Side-chain variation in an antibody Fv directed against a DUF2249 protein

The target is a bacterial DUF2249 domain-containing protein, of which the sequence shown may represent a single domain.

Target sequence: MTTPSPSPSPSPSAPDIVNAYPFDARGIARRFRHSAIFGALDALQPGEAMRFVNDHDPLPLLDQLRQRFEDRLVIEYRQREVGAIVIDFIVVA

Starting antibody Fv: VH: QVQLQQSGPRLVRPSQTLSLTCAISGDSITRQLRLWSWIRQSPSRGLEWLGRTFLAYSWINDYAVSVKSRITVNPDTSRNQFTLQLNSVTPEDTALYYCAREVSIYDKLVFGYWGQGTLVTVSS VL: QSALTQPASVSGSPGQSITISCTGTSSDVGGLQYVSWYQQHPDKAPKVLLYDVSKRISGVSSRFSGSKSGNTASLTISGLQAEDQADYHCSSLTIATLWVFGGGTKLTVL

Predicted starting complex, target first:
Amino acid sequence: MTTPSPSPSPSPSAPDIVNAYPFDARGIARRFRHSAIFGALDALQPGEAMRFVNDHDPLPLLDQLRQRFEDRLVIEYRQREVGAIVIDFIVVA
Amino acid sequence: QVQLQQSGPRLVRPSQTLSLTCAISGDSITRQLRLWSWIRQSPSRGLEWLGRTFLAYSWINDYAVSVKSRITVNPDTSRNQFTLQLNSVTPEDTALYYCAREVSIYDKLVFGYWGQGTLVTVSS
Amino acid sequence: QSALTQPASVSGSPGQSITISCTGTSSDVGGLQYVSWYQQHPDKAPKVLLYDVSKRISGVSSRFSGSKSGNTASLTISGLQAEDQADYHCSSLTIATLWVFGGGTKLTVL
């Protein structure tokens, strides 16, 4: 009983991604990040994803994305390591 | 109005599992990106965040390093609740336990909603 | 143990100002860039006063102010009133999005 119990639940199958476009926020000035992220997502069609990279887990941003896009986005972590958080924002509708 | 109502036993024997429940009203556990946390408070340690669960496509948990090997926080979607399980407790786990919801204010997080607190004593 | 250090108690007289400090004790805490302050009256849950060092929650009196210098954040209460008698807690969020709290400060209004 001493090991961490990291039994990662098998994730449900992710939605099919036709195209994934890299978006590394670590190189974008904070002044522009919100508008750049939201504007880029608005440009995507169903089946496309933004592969978002950040230096920290952007929990408040995720809340804002859910409010704006509701069920039109699937938000799936690909990596949650400090310094290199990778999240797919997948447009599904 | 979001309200959090706690329940669970107040006395737990050493080496057993502490188990508490937080019932949610005015919000839904299945709303994505809602951050549901457990925090405890003792005179010797003050407030101590224990962990959270939230839905982002799948359920995600984050746990404090100090308890990571012993803690599980689970949603119960059918009852609109979430639970804390803390295994292998010792008297040092005696504390007032709170559930809470983290809320965003612009690009920051705070604990905006708290349960009423449950004092749990770990004693033989 | 708490990752943030607060004095165990402070006291002041009505009308005076007092300051409660919150000092990071480890560089891997992620600093104090997400400092929040909570007020807790007896038998009640904590209630957020300030977030992001100095920003007040709506409805919180301007008598409550916050600042940060280096690895120490401060909560200042000016024009001290009897109802300010409470416990005060600082918190910060690490870069890995894990919360840490200070040990708490009991404020007594004499």
């Amino acid at each position: 009983m001493t090991t961490p119990s990291p039994s990662p639940s098998p994730s449900p199958s992710a939605p099919d991604i036709v195209n994934a476009y890299p978006f590394d926020a670590r190189g974008i000035a904070r002044r522009f990040r919100h508008s750049a992220i939201f504007g880029a997502l608005d440009a995507l069609q169903p089946g496309e994803a933004m592969r978002f990279v950040n230096d920290h887990d952007p929990l408040p941003l995720l809340d804002q994305l859910r409010q704006r896009f509701e069920d039109r986005l699937v938000i799936e972590y690909r990596q949650r390591e400090v310094g290199a958080i990778v999240i797919d924002f997948i447009v599904v509708a | 109005q979001v309200q959090l109502q706690q329940s669970g036993p107040r006395l737990v024997r050493p080496s057993q599992t502490l188990s508490l429940t937080c019932a949610i009203s005015g919000d839904s556990i299945t709303r994505q990106l809602r951050l549901w946390s457990w925090i405890r408070q003792s005179p010797s340690r003050g407030l101590e965040w224990l962990g959270r669960t939230f839905l982002a496509y799948s359920w995600i948990n984050d746990y404090a390093v100090s308890v990571k090997s012993r803690i599980t926080v689970n949603p119960d979607t059918s009852r609109n609740q979430f639970t804390l399980q803390l295994n292998s407790v010792t008297p040092e786990d005696t504390a007032l336990y709170y559930c809470a919801r983290e809320v965003s204010i612009y690009d920051k997080l705070v604990f905006g909603y708290w349960g009423q607190g449950t004092l749990v004593t770990v004693s033989s | 143990q708490s990752a943030l250090t607060q004095p165990a108690s402070v006291s002041g007289s009505p009308g005076q100002s007092i300051t409660i400090s919150c000092t990071g004790t480890s560089s891997d805490v992620g600093g104090l860039q997400y400092v929040s302050w909570y007020q807790q009256h007896p038998d009640k849950a904590p209630k957020v006063l300030l977030y992001d060092v100095s920003k007040r929650i709506s409805g919180v009196s301007s008598r409550f102010s916050g600042s940060k210098s280096g690895n120490t954040a401060s909560l200042t209460i000016s024009g001290l009133q009897a109802e300010d008698q409470a416990d005060y807690h600082c918190s910060s969020l690490t870069i890995a999005t894990l919360w840490v709290f200070g040990g708490g400060t009991k404020l007594t209004v004499l």

The site on the target comprises helical residues (Arg30, Leu59, Pro60, Leu62, Asp63, Gln64, Arg66), strand residues (Ile75, Glu76, Tyr77, Arg80) and loop residues (His56, Asp57, Val82). All structures and binding effects are computed predictions, with no experimental measurement behind them. Numbering is sequential along each chain; binder residues are marked VH or VL, and unmarked residues belong to the target. Each variant is compared with the parent sequence, the best design so far, and replaces it only if predicted to bind better.

Variant 1. The mutation is VH leucine 109 to glutamine, in CDR-H3, where the leucine rests on Leu59 and Pro60. Predicted affinity is diminished relative to the parent sequence. The variant cannot be placed reliably on the target, so its contacts are unknown, but a polar amide probably suits this nonpolar patch poorly.

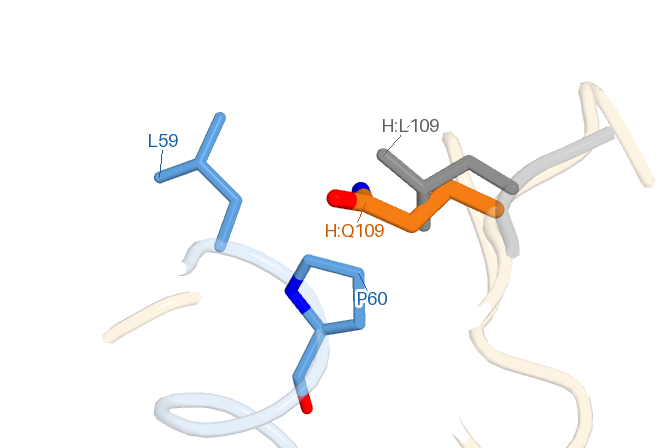
VH leucine 109 to glutamine, with the old side chain in gray, the new one in orange, and target Leu59 and Pro60 in blue. Throughout, dashed lines are the polar contacts of just the one model drawn; the text counts only contacts that most of the models share.

Variant 2. VH leucine 33 to lysine alters a CDR-H1 residue lying against Leu62 and Arg66. Modelled affinity stands below that of the parent sequence. No dependable binding geometry emerges; plausibly, a positive charge is unwelcome between a hydrophobic side chain and an arginine.

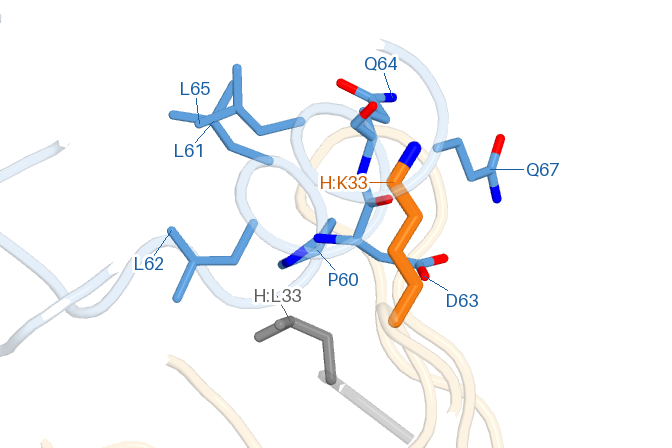
VH leucine 33 to lysine, superimposed on the parent's pose, near target Leu62, Asp63 and their neighbours.

Variant 3. VH arginine 52 to alanine shortens a CDR-H2 side chain that only grazes Leu59. In the prediction, this seems to hurt binding. The resulting complex is uncertain, and so marginal an original contact does not explain the loss.

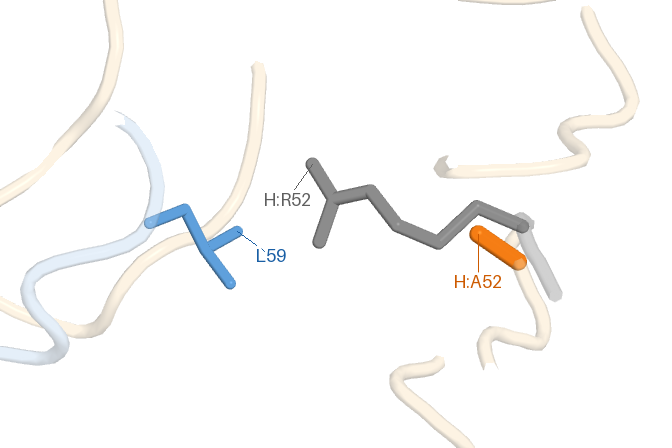
VH arginine 52 to alanine, with target Leu59.

Variant 4. VH alanine 56 to glycine removes a CDR-H2 methyl group that sits against Tyr77. This variant is expected to bind the target less well. Its orientation is unresolved, although the missing nonpolar contact and the greater backbone freedom of glycine could both contribute.

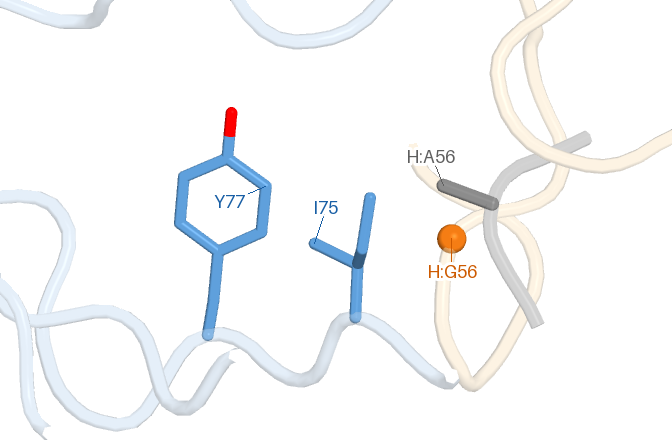
VH alanine 56 to glycine, with target Ile75 and Tyr77.

Variant 5. VH tyrosine 57 to threonine replaces a CDR-H2 residue that hydrogen-bonds to the backbone of Pro12, Ser13 and Ala14 and touches Ala14, Val74 and Glu76. Predicted affinity is improved, and the mutation is carried forward. Threonine hydrogen-bonds to the Ile75 backbone, while VL Asp52 gains a salt bridge with Arg30. Removing the bulky ring may let the loop settle against the target strand instead of the probably flexible amino-terminal segment.

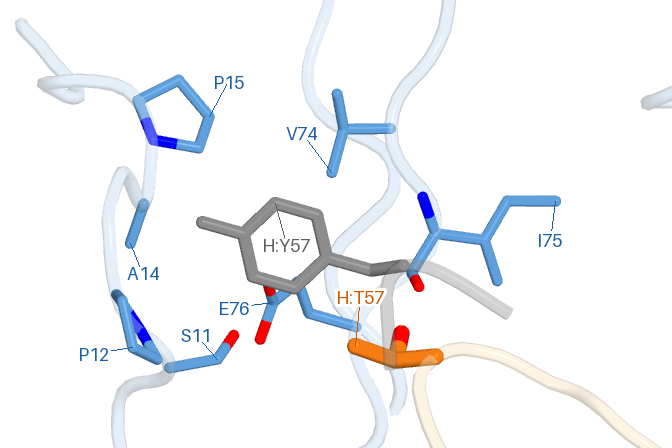
VH tyrosine 57 to threonine, with target Pro12, Ala14, Val74, Ile75 and Glu76.

Variant 6. VH glutamine 32 to arginine changes a CDR-H1 residue that hydrogen-bonds to Arg66. Computed affinity stands level with that of the parent sequence, which is kept. The arginine lies against Arg66, bringing like charges together; the binder shifts, and the bridge from VL Asp52 to Arg30 is lost. Contact between the long side chains may offset these costs.

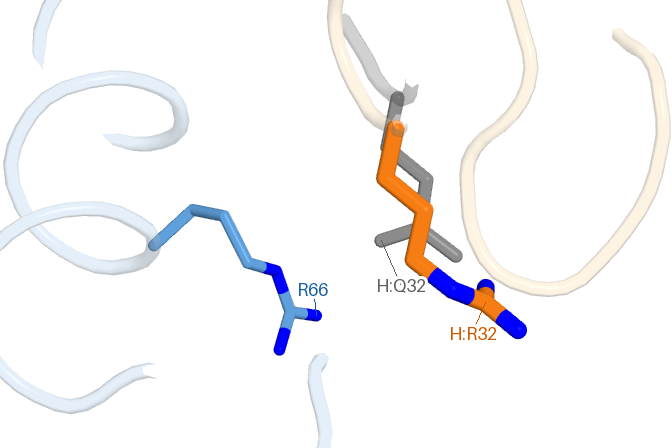
VH glutamine 32 to arginine, with target Arg66.

Variant 7. VH serine 104 to threonine adds a methyl group to a CDR-H3 residue that touches Pro60 and hydrogen-bonds to Asp63. The change appears to help predicted binding and enters the parent sequence. As the binder repositions, threonine keeps both interactions and also packs against Asp63. The methyl probably fills spare space while the hydroxyl continues to serve the carboxylate.

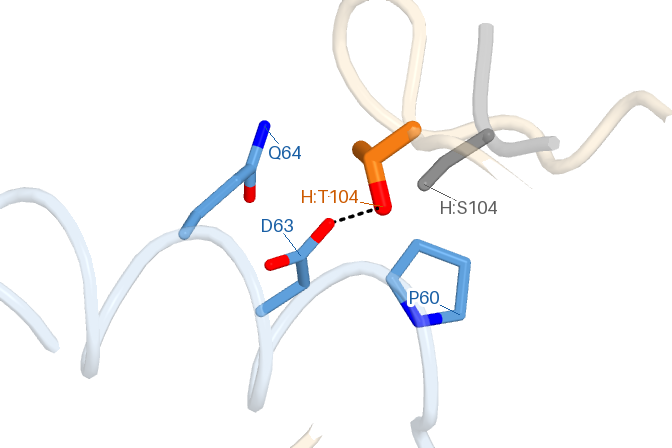
VH serine 104 to threonine, with target Pro60, Asp63 and Gln64.

Variant 8. VH leucine 109 to isoleucine moves the branch point of the side chain covering Leu59 and Pro60. The variant is predicted to bind the target more weakly. Isoleucine reaches the same two residues, so the contacts offer no explanation. Together with the glutamine result, this suggests that shape matters here as well as hydrophobicity.

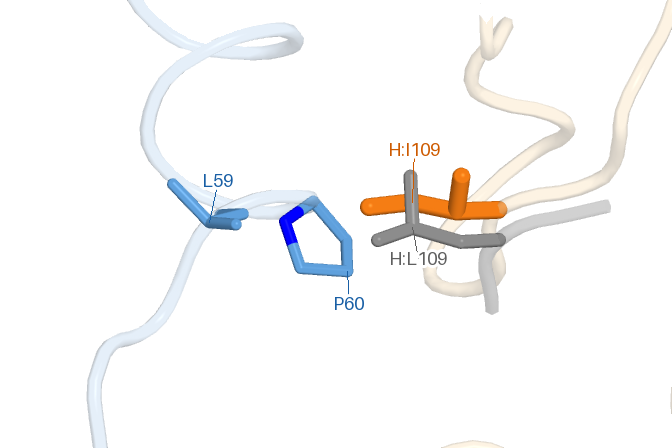
VH leucine 109 to isoleucine, with target Leu59 and Pro60.

Variant 9. VH glutamine 32 to arginine recurs, now alongside VH Thr104, in a parent whose glutamine both touches and hydrogen-bonds to Arg66. Predicted affinity is essentially retained, and the mutation is not adopted. Arginine preserves the packing without the hydrogen bond, which implies that this bond contributes little on balance.

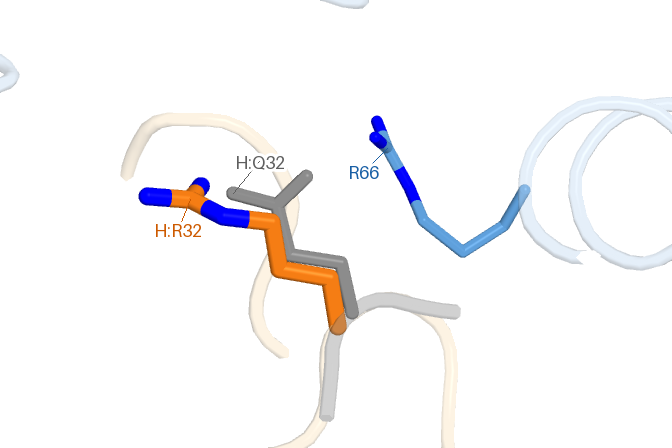
VH glutamine 32 to arginine in the VH Thr104 background, with target Arg66.

Variant 10. VH tyrosine 106 to phenylalanine removes the hydroxyl from a CDR-H3 residue whose backbone hydrogen-bonds to Gln64. Modelled affinity is on a par with that of the parent sequence. The bond persists, presumably because it needs no side-chain hydroxyl. Elsewhere, a close approach between negatively charged VH Asp62 and target Asp57 disappears without evident benefit.

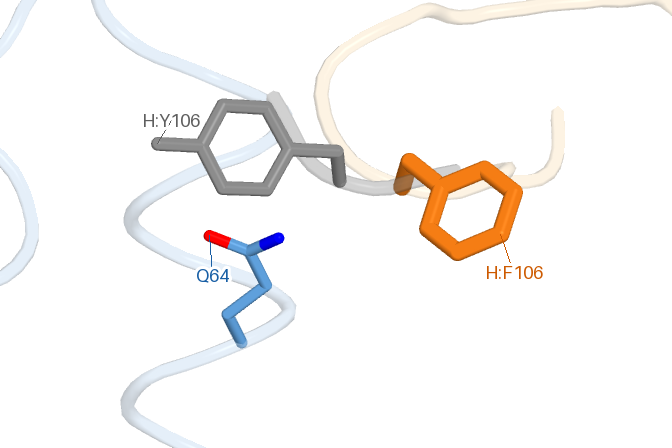
VH tyrosine 106 to phenylalanine, with target Gln64.

Variant 11. VH threonine 57 to leucine replaces a residue that, in the current parent's model, rests on Ser11. The exchange seems neutral for predicted binding, so threonine stays. Leucine touches Pro12, Ser13, Ala14 and Glu76. Since it has no hydroxyl, the earlier gain here may owe more to removing tyrosine than to a particular hydrogen bond.

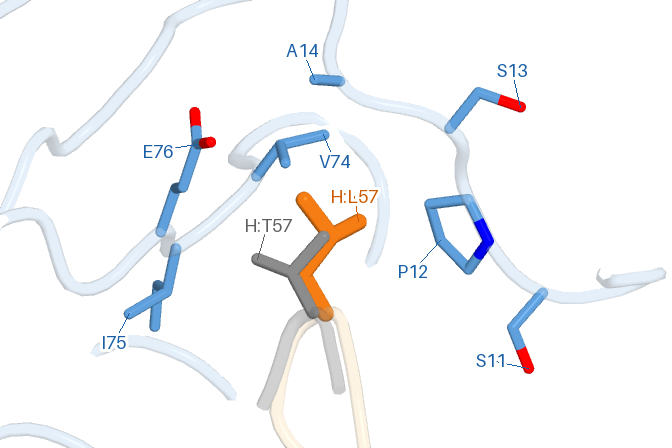
VH threonine 57 to leucine, with target Ser11 to Ala14 and Val74 to Glu76.

Variant 12. VL leucine 32 to valine shortens a CDR-L1 residue that just brushes Arg30. This variant is expected to bind about as well as the parent sequence. Valine makes no persistent target contact, consistent with a peripheral position, and VH Asp62 again loses its proximity to target Asp57.

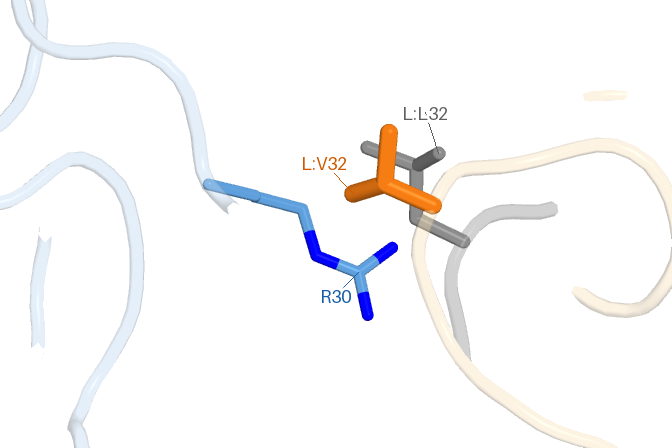
VL leucine 32 to valine, with target Arg30.

Variant 13. VH serine 58 to lysine introduces charge at a CDR-H2 position with no stable target contact. Computed affinity is roughly unchanged. Lysine likewise finds no lasting partner, and its charge is probably accommodated by solvent.

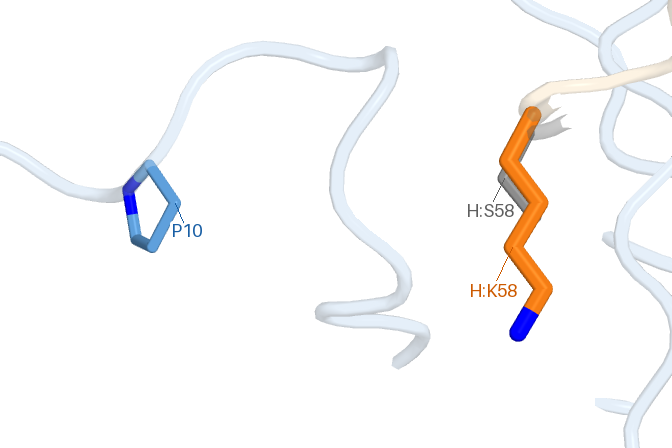
VH serine 58 to lysine, with target Pro10.

Variant 14. VL threonine 97 to glutamine lengthens a CDR-L3 residue lying against Asp57. Predicted affinity stands level with that of the parent sequence. Glutamine maintains the contact, suggesting that either polar side chain serves. A new salt bridge between VH Asp107 and target Arg30 brings no apparent net advantage.

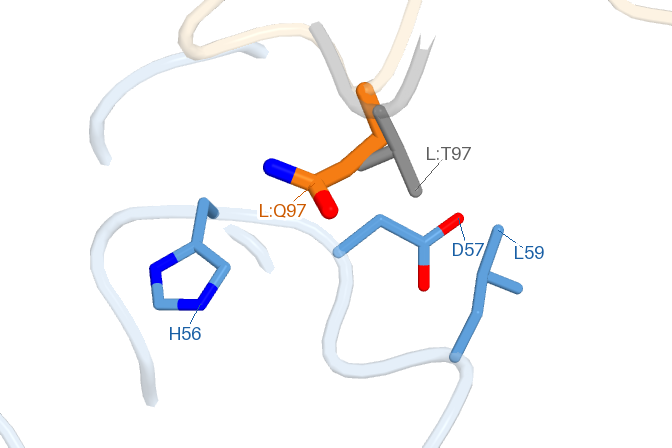
VL threonine 97 to glutamine, with target His56, Asp57 and Leu59.

Variant 15. VH leucine 33 to phenylalanine places an aromatic ring in CDR-H1, where the leucine now contacts only Leu62. The mutation appears to help predicted binding greatly and is carried forward. Phenylalanine reaches Leu62, Asp63 and Ile75, while the binder shifts and VH Leu109 loses contact with Leu59. The ring probably fills a largely nonpolar space between helix and strand, one that leucine fills incompletely and that would disfavor lysine.

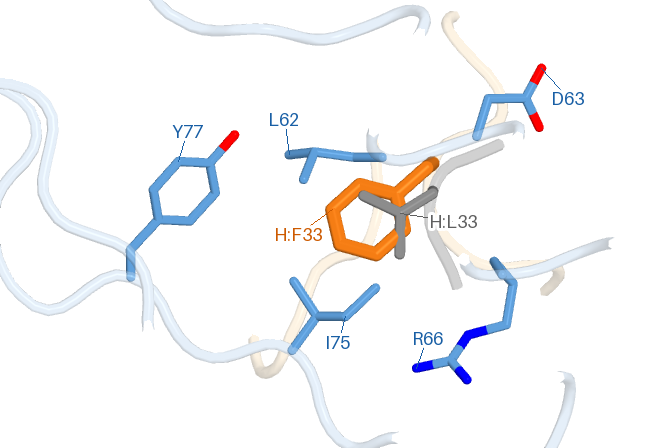
VH leucine 33 to phenylalanine, with target Leu62, Asp63, Arg66, Ile75 and Tyr77.

Variant 16. VH arginine 52 to tyrosine alters the CDR-H2 residue that lightly touches Leu59. The variant is predicted to bind the target far worse. Tyrosine scarcely reaches Arg80, against which VH Phe54 now also packs. These contacts do not account for the loss; given the alanine result, the arginine may support the conformation of the binding loops.

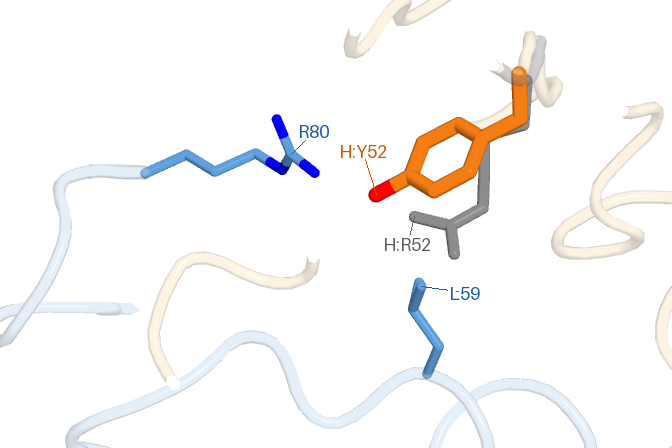
VH arginine 52 to tyrosine, with target Leu59 and Arg80.

Variant 17. VH threonine 104 to leucine replaces a residue that sits against Pro60, Asp63 and Gln64 and hydrogen-bonds to Asp63. Predicted affinity is sharply diminished. Leucine still touches Pro60 and Gln64 but loses both interactions with Asp63. The position therefore seems to require a compact side chain bearing a hydroxyl, which serine and threonine both supply.

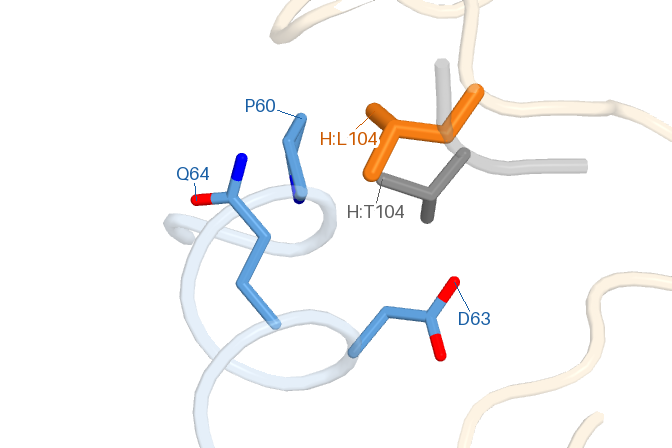
VH threonine 104 to leucine, with target Pro60, Asp63 and Gln64.

Variant 18. VH arginine 34 to isoleucine changes a CDR-H1 residue that forms a salt bridge with Asp63 in the starting design but only skims it in the present parent. Modelled affinity falls below that of the parent sequence. Isoleucine makes similarly faint contact, leaving the decline unexplained by packing, although a longer-range attraction to the carboxylate may be lost.

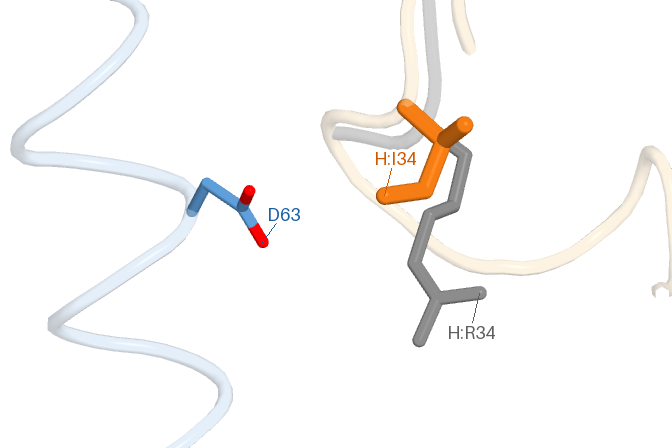
VH arginine 34 to isoleucine, with target Asp63.

The best design overall is variant 15, which combines VH tyrosine 57 to threonine, VH serine 104 to threonine and VH leucine 33 to phenylalanine. It is predicted to bind far better than the starting design, and its interface is modelled with confidence.

Final sequence: VH: QVQLQQSGPRLVRPSQTLSLTCAISGDSITRQFRLWSWIRQSPSRGLEWLGRTFLATSWINDYAVSVKSRITVNPDTSRNQFTLQLNSVTPEDTALYYCAREVTIYDKLVFGYWGQGTLVTVSS VL: QSALTQPASVSGSPGQSITISCTGTSSDVGGLQYVSWYQQHPDKAPKVLLYDVSKRISGVSSRFSGSKSGNTASLTISGLQAEDQADYHCSSLTIATLWVFGGGTKLTVL

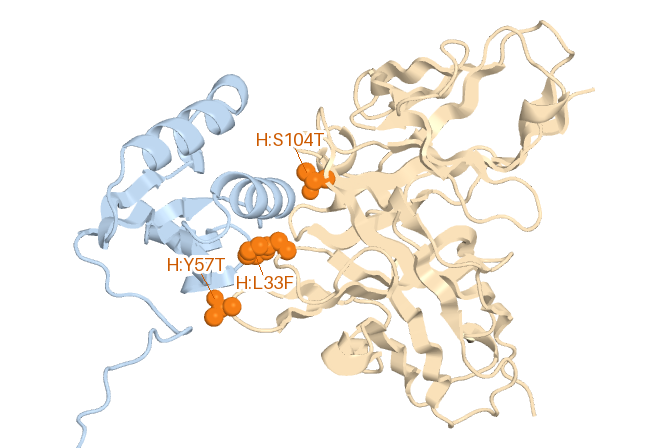
The final complex, with the target in pale blue, the binder in pale orange, and side chains that differ from the start as orange spheres.

The predictions favor a binder that engages the helix around Asp63 and the adjoining strand, chiefly through VH. The clearest preferences are for a large nonpolar ring at VH 33, spanning Leu62, Asp63 and Ile75, and a small hydrogen-bond donor at VH 104, best supplied by threonine. At VH 57, threonine or leucine is preferred to tyrosine. Around these, VH Leu109 covers Pro60, VH Leu35 and VH Phe54 cover Leu59, VH Ala56 and VH Ile60 meet Tyr77, and VH Asp62 pairs with Arg80. VL Ile95 and VL Thr97 add contacts with Val82 and Asp57, respectively.

The predictions disfavor lysine at VH 33, leucine at VH 104, glycine at VH 56, and glutamine or isoleucine at VH 109. They also support keeping VH Arg34 and VH Arg52, despite the sparse contacts of both. VH 32, 58 and 106 and VL 32 and 97 tolerate the mutations examined, but show no predicted gain from them.